# Substitutions in a minibinder against a DUF4219 domain-containing protein

The target was a DUF4219 domain-containing protein from rosids.

Target sequence: MASTNTSFSPPIFNGDNYQIWAVKMKAHLRGLSLWQWIYAAVSETVFTRIMTCETAKQAWDTLMEIYQGSERTRKMQVLNLKREFELLRMKETESIEDYSDRLLTVVNKIRLAGEELPDSRIVQKVLVSLPERFEAKISSLEDSRNISQISLSELMNALKAQE

Starting minibinder sequence: SPEPWRTFELPSIDHSSAARGDVLVLLERDGPELSVDFLIDDEVVEISGELTEEIRRAGRVEQVVTLDSGTRVEVDIDLDPDRPSVSYRKIDRN

Backbone model:
Amino acid sequence: MASTNTSFSPPIFNGDNYQIWAVKMKAHLRGLSLWQWIYAAVSETVFTRIMTCETAKQAWDTLMEIYQGSERTRKMQVLNLKREFELLRMKETESIEDYSDRLLTVVNKIRLAGEELPDSRIVQKVLVSLPERFEAKISSLEDSRNISQISLSELMNALKAQE
Amino acid sequence: SPEPWRTFELPSIDHSSAARGDVLVLLERDGPELSVDFLIDDEVVEISGELTEEIRRAGRVEQVVTLDSGTRVEVDIDLDPDRPSVSYRKIDRN
């Protein structure tokens, strides 16, 4: 088969990162028919969405419509979650347990969306989000320990004890 | 007349965010690319560009963007490595 002189493979699209895949795919298509590369470059799941298309252009346009819009929607959702995290503060009458539940709910949603959010960042967020009644406890933690090394669970336990 | 500037101080240019009210600012660097994402009035504003030697020497990026709503937003990015900040203000519509 003369096609064996194509010693490289097309980029594979698994439903994520459509924009990067589309750029790489356009670079691949210069020498071969679009159908040949689309068939080789998509997972079985993605293929089911285009299998009834009659032309390669229809298949390409269908992928763009389905997956390019989906990436923008995901970005909007991620940005809203990050805003919620940044604005989340412990209320004056709220317990540490209730605050922790609200905080971790948002944290878990961010992490499930595929975004990194290390515990060290969460600790920093908690320390600037507490009501004034915790100021003495924060000062004590700073004096007696390296606050930059405290784990999230250690911090939350210390705050619960101060309640 | 344009609205007053709103300024968000950020801990780094590599990856940081800040929020106040309904506004989120996200500043990211990916190799030579710098990007700023805003969530303003439930609209996403994306600004990106390469950090050239000229921009790094100037230490500041200024740009105007138009939202889908037609609102124009002036953006000022201070690239001070110790105290980066992103500021914006709404200016008159077209």

All structures and outcomes described here were predicted by computation, and none was measured in an experiment.

Step 1. The first substitution changed alanine 19 to leucine on the binder's second strand, where the alanine rested against the target's Arg83, Glu86 and Leu87. The variant was expected to be a much weaker binder than the starting design. No reliable bound arrangement emerged, perhaps because a space suited to a methyl group could not take leucine. The starting design remained the running best.

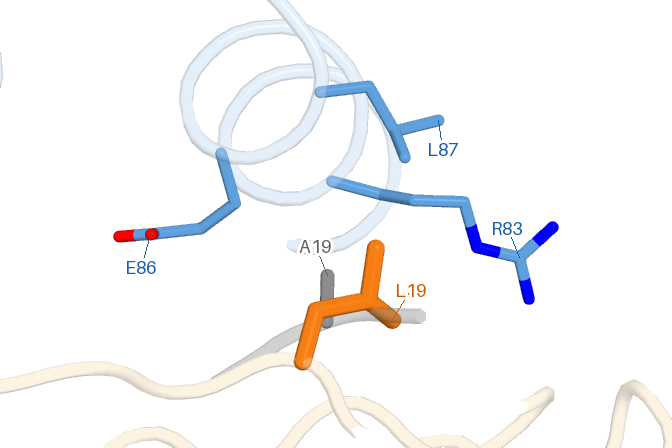
Alanine 19 to leucine, with the old side chain in gray, the new one in orange and the target's Arg83, Glu86 and Leu87 in blue. Only one of the repeated predictions is pictured each time, with dashes for its possible hydrogen bonds; only those that persist from model to model count as bonds in the text.

Step 2. In a binder loop, aspartate 42, which only grazed the target's Met76, was changed to valine. This was predicted to weaken binding greatly and was set aside. The binder could no longer be placed with confidence, which so marginal a contact did not explain. Aspartate often suits tight turns better than valine, so the loop's shape may have suffered.

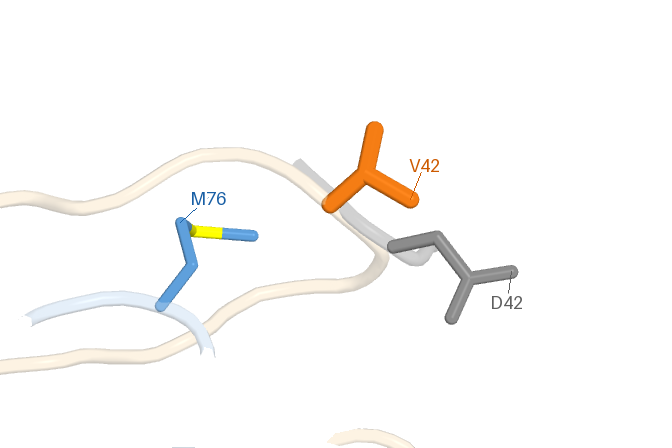
Aspartate 42 to valine, shown with the target's Met76.

Step 3. Phenylalanine 38, on the binder's fourth strand and without any consistent target contact, was changed to methionine. The modelled interaction got much stronger, and this design became the running best. Met38 itself only brushed the target's Leu79, but binder Ser17 now lay against target Glu86, and binder Asp68 formed a salt bridge with target Arg72. The benefit was probably indirect, with the more flexible side chain letting the binder settle differently against the target.

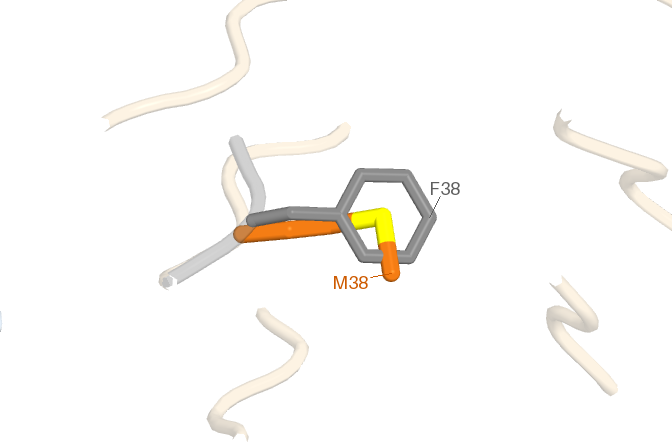
Phenylalanine 38 to methionine, with no target residue near enough to be drawn.

Step 4. With Met38 in place, leucine 24 was changed to tyrosine on the binder's third strand. The leucine had touched the target's Leu79, Lys82 and Arg83. The substitution was predicted to strengthen binding and joined the running best. Tyr24 kept those neighbours and also reached Glu86, suggesting that a broad ring covered this helical surface better. The backbone hydrogen bond to target Arg83 passed from binder Asp22 to Gly21, while binder Val44 gained a backbone hydrogen bond to target Arg72 and contact with target Lys75.

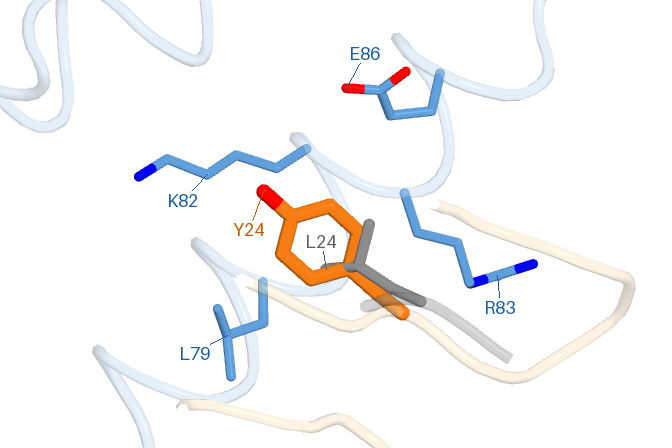
Leucine 24 to tyrosine, shown with the target's Leu79, Lys82, Arg83 and Glu86.

Step 5. Binder alanine 19, still seated against the target's Arg83, Glu86 and Leu87, was changed to glutamate. The result was expected to be a far weaker binder than the running best and was dropped. It had no dependable placement on the target. Although glutamate could in principle pair with Arg83, its length and the like charge of Glu86 probably counted against it.

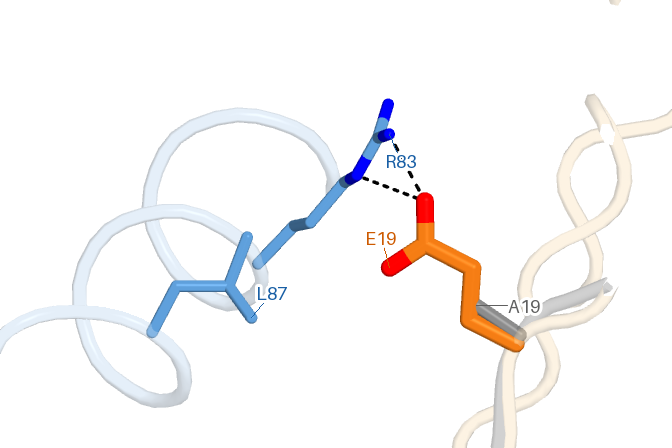
Alanine 19 to glutamate, with the previous binder overlaid on the new pose and the target's Arg83 and Leu87 drawn.

Step 6. The same alanine 19, with the same target neighbours, was changed to isoleucine. The modelled interaction got weaker, so alanine stayed. Ile19 touched the target's Arg83 and Leu87 but not Glu86, which also lost its hydrogen bond with binder Ser17 and its contact with binder Tyr24. Binder Val44 lost its backbone bond to target Arg72, although binder Glu46 and Asp68 gained packing against target Lys75 and Arg72, respectively. The extra bulk may have pushed this part of the binder away from Glu86.

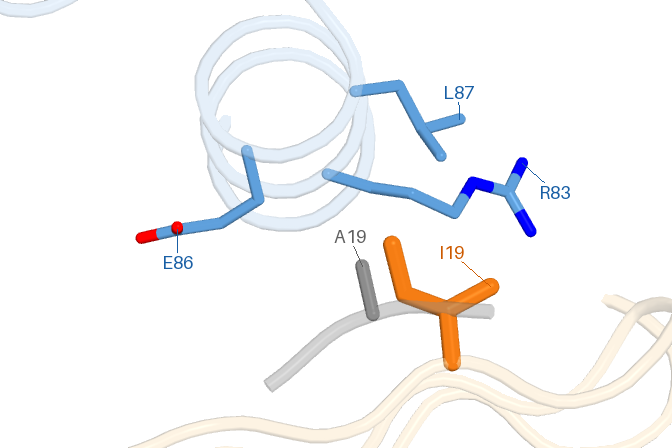
Alanine 19 to isoleucine, shown with the target's Arg83, Glu86 and Leu87.

Step 7. On the binder's fourth strand, aspartate 37 was changed to lysine. The aspartate had lain against the target's Lys75 and Leu79, forming a salt bridge with Lys75. This charge reversal was predicted to weaken binding and was not kept. Lys37 touched only Leu79, binder Val44 lost its links to target Arg72 and Lys75, and binder Glu46 lost its salt bridge to Arg72. A positive side chain was probably a poor match for this positively charged patch.

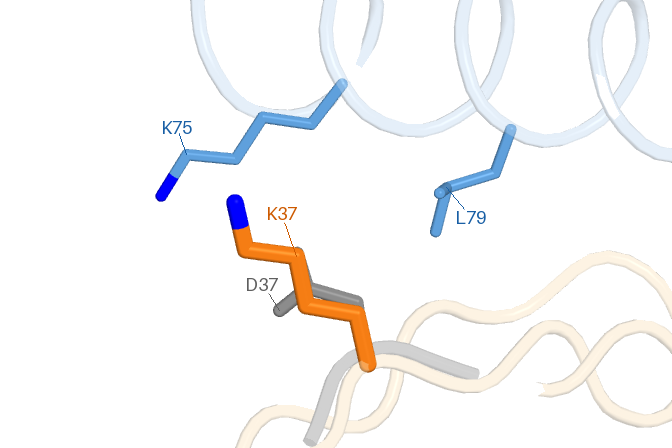
Aspartate 37 to lysine, shown with the target's Lys75 and Leu79.

Step 8. Glutamate 46, which formed salt bridges from the binder's fifth strand to the target's Arg72 and Lys75, was changed to tryptophan. The modelled interaction got much weaker, leaving the running best unchanged. Trp46 leaned on the target's Gln19 and Lys75, but the salt bridges were gone, as was the backbone bond from binder Val44 to Arg72. Aromatic surface apparently could not replace charge pairing here.

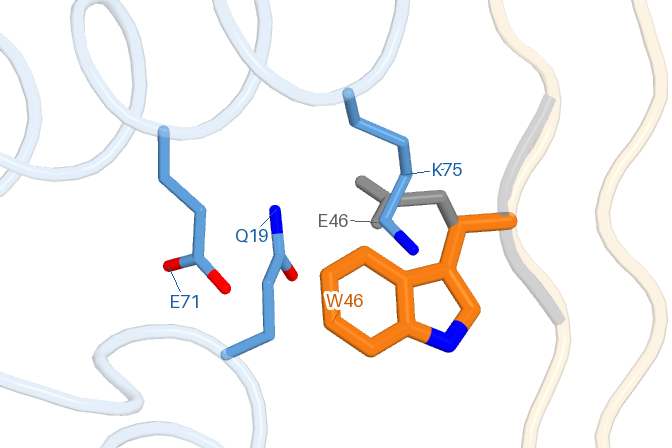
Glutamate 46 to tryptophan, with the previous binder overlaid on the new pose and the target's Gln19, Glu71 and Lys75 drawn.

Step 9. Binder alanine 19, beside the target's Arg83, Glu86 and Leu87, was changed to lysine. This was predicted to weaken binding sharply and was discarded. No trustworthy bound structure resulted. Since both charges and the larger hydrophobic residues had all fared worse than alanine, size seemed the likeliest shared problem.

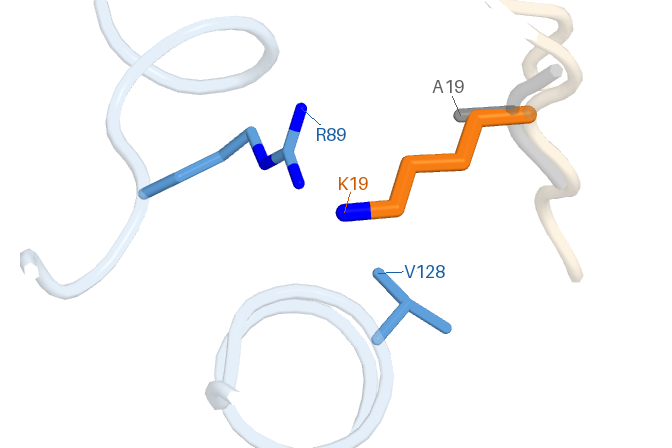
Alanine 19 to lysine, with the previous binder overlaid on the new pose and the target's Arg89 and Val128 drawn.

Step 10. On the binder's fifth strand, valine 44 was changed to tyrosine. The valine had touched the target's Lys75, Met76 and Leu79, with its backbone hydrogen-bonded to Arg72. The variant was expected to be a much weaker binder, and valine was retained. Tyr44 kept those contacts, adding packing against Arg72 and a hydrogen bond to Lys75. Elsewhere, binder Tyr24 lost contact with target Glu86, binder Glu46 lost its salt bridge to Arg72, and the backbone bond to target Arg83 returned from binder Gly21 to Asp22. The large ring may have gained local contacts at the expense of the overall fit.

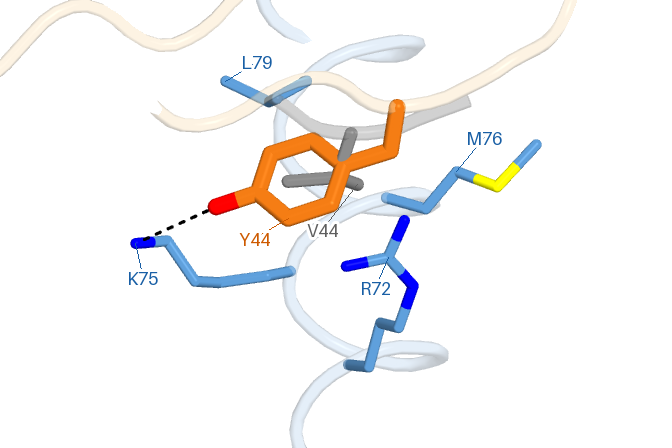
Valine 44 to tyrosine, shown with the target's Arg72, Lys75, Met76 and Leu79.

Step 11. Leucine 26, on the binder's third strand, was changed to glutamate. In the running best, the leucine only skimmed the target's Lys82. The modelled interaction got stronger, and the substitution was carried forward alongside Met38 and Tyr24. Glu26 formed a salt bridge with Lys82, which probably outweighed the loss of the bonds from binder Val44 and Glu46 to target Arg72.

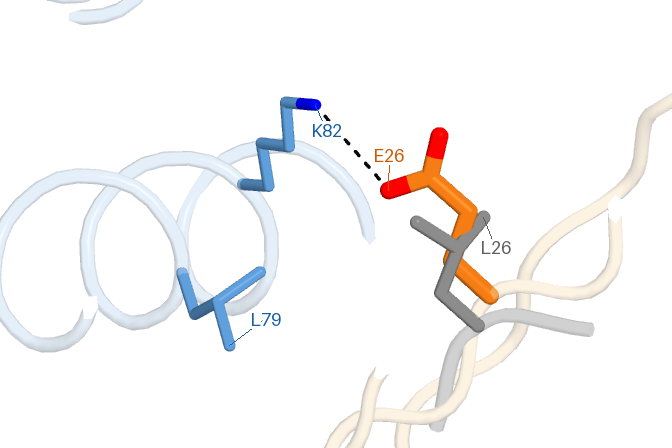
Leucine 26 to glutamate, shown with the target's Leu79 and Lys82.

Step 12. In the new running best, alanine 19, still touching the target's Arg83, Glu86 and Leu87, was changed to serine. The substitution was predicted to weaken binding greatly and was not adopted. Ser19 stayed against Glu86 and Leu87 but lost Arg83. Small size alone therefore seemed insufficient, possibly because a polar hydroxyl is costly to bury without a hydrogen-bonding partner.

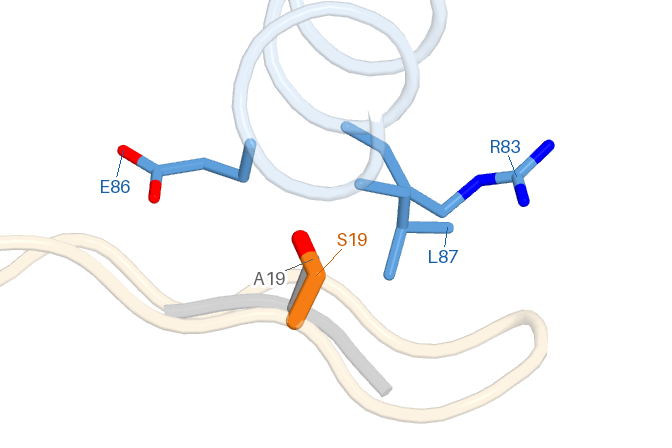
Alanine 19 to serine, shown with the target's Arg83, Glu86 and Leu87.

Step 13. Binder tyrosine 24, which spanned the target's Leu79, Lys82, Arg83 and Glu86, was changed to phenylalanine. Predicted binding was about the same, and the running best kept tyrosine. Phe24 touched the same residues, suggesting that the ring did the work and the hydroxyl added little.

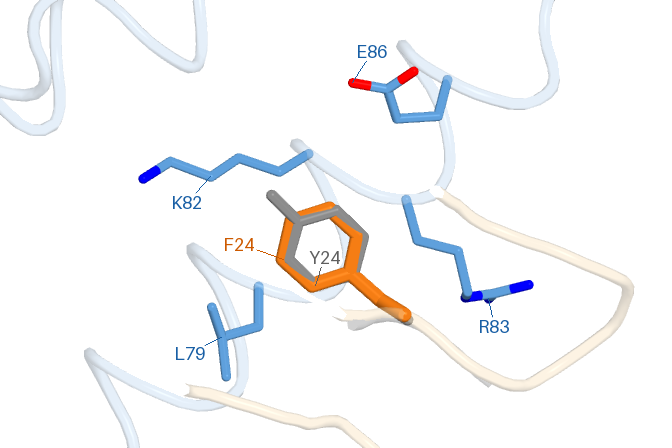
Tyrosine 24 to phenylalanine, shown with the target's Leu79, Lys82, Arg83 and Glu86.

Step 14. Tyrosine 24, lying across that same target patch, was next changed to glutamate. This design was expected to be a far weaker binder and was set aside. Its position on the target was uncertain. Despite the nearby positive charges of target Lys82 and Arg83, this site probably needed a nonpolar surface to cover Leu79 and the carbon stems of those long side chains.

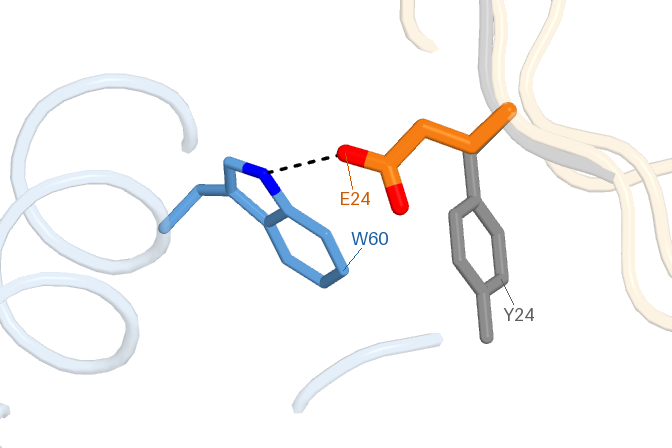
Tyrosine 24 to glutamate, with the previous binder overlaid on the new pose and the target's Trp60 drawn.

Step 15. Serine 17, which hydrogen-bonded from the binder's second strand to the target's Glu86, was changed to valine. The modelled interaction was essentially unchanged in strength, so serine stayed. Val17 rested against Glu86 without the hydrogen bond, and binder Tyr24 lost its contact with that residue. The new packing may have roughly offset those losses.

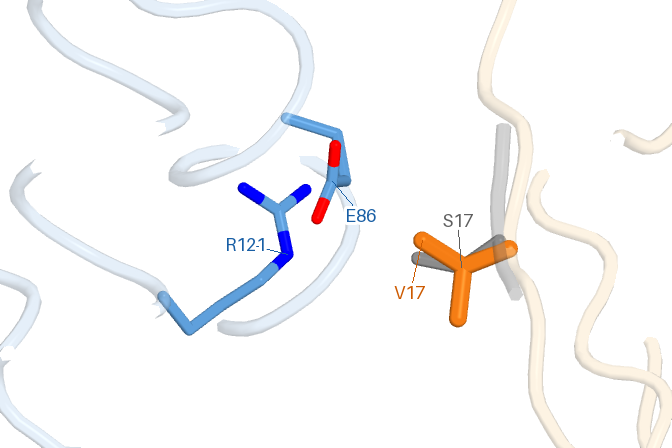
Serine 17 to valine, shown with the target's Glu86 and Arg121.

The best design overall combined phenylalanine 38 to methionine, leucine 24 to tyrosine and leucine 26 to glutamate. It was expected to be a much stronger binder than the starting design, and its interface was predicted with confidence.

Final minibinder sequence: SPEPWRTFELPSIDHSSAARGDVYVELERDGPELSVDMLIDDEVVEISGELTEEIRRAGRVEQVVTLDSGTRVEVDIDLDPDRPSVSYRKIDRN

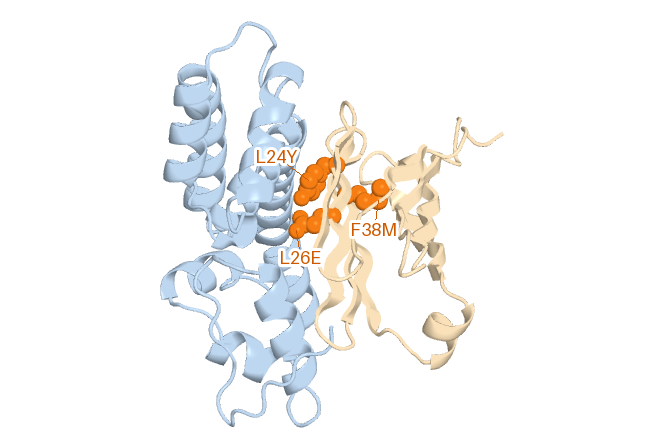
The whole final complex, with the target in pale blue, the binder in pale orange and the side chains that differ from the start as orange spheres.

Against this target, the predictions favored a binder whose strands laid well-fitting nonpolar groups on the helical surface from Arg72 to Leu87. Binder position 19 did best with alanine, ahead of every larger or more polar replacement tried. Position 24 favored an aromatic ring, either tyrosine or phenylalanine. Binder Val44 covered the target's Lys75, Met76 and Leu79, while binder Leu39, which was never varied, touched Leu79 and Asn80. Methionine was preferred to phenylalanine at binder position 38, probably for an indirect reason.

Around this packing, the predictions favored acidic binder residues facing the target's basic ones: Glu26 with Lys82, and Asp37 and Glu46 with Lys75. Binder Asp68 also paired with target Arg72, and the backbone of binder Gly21 bonded to target Arg83, though neither position was varied. Binder position 17 accepted serine or valine. The changes to avoid, according to the predictions, were added bulk or polarity at 19, an acid in place of the ring at 24, a large ring at 44, lysine or tryptophan in place of the acids at 37 and 46, respectively, and valine in place of the loop's Asp42.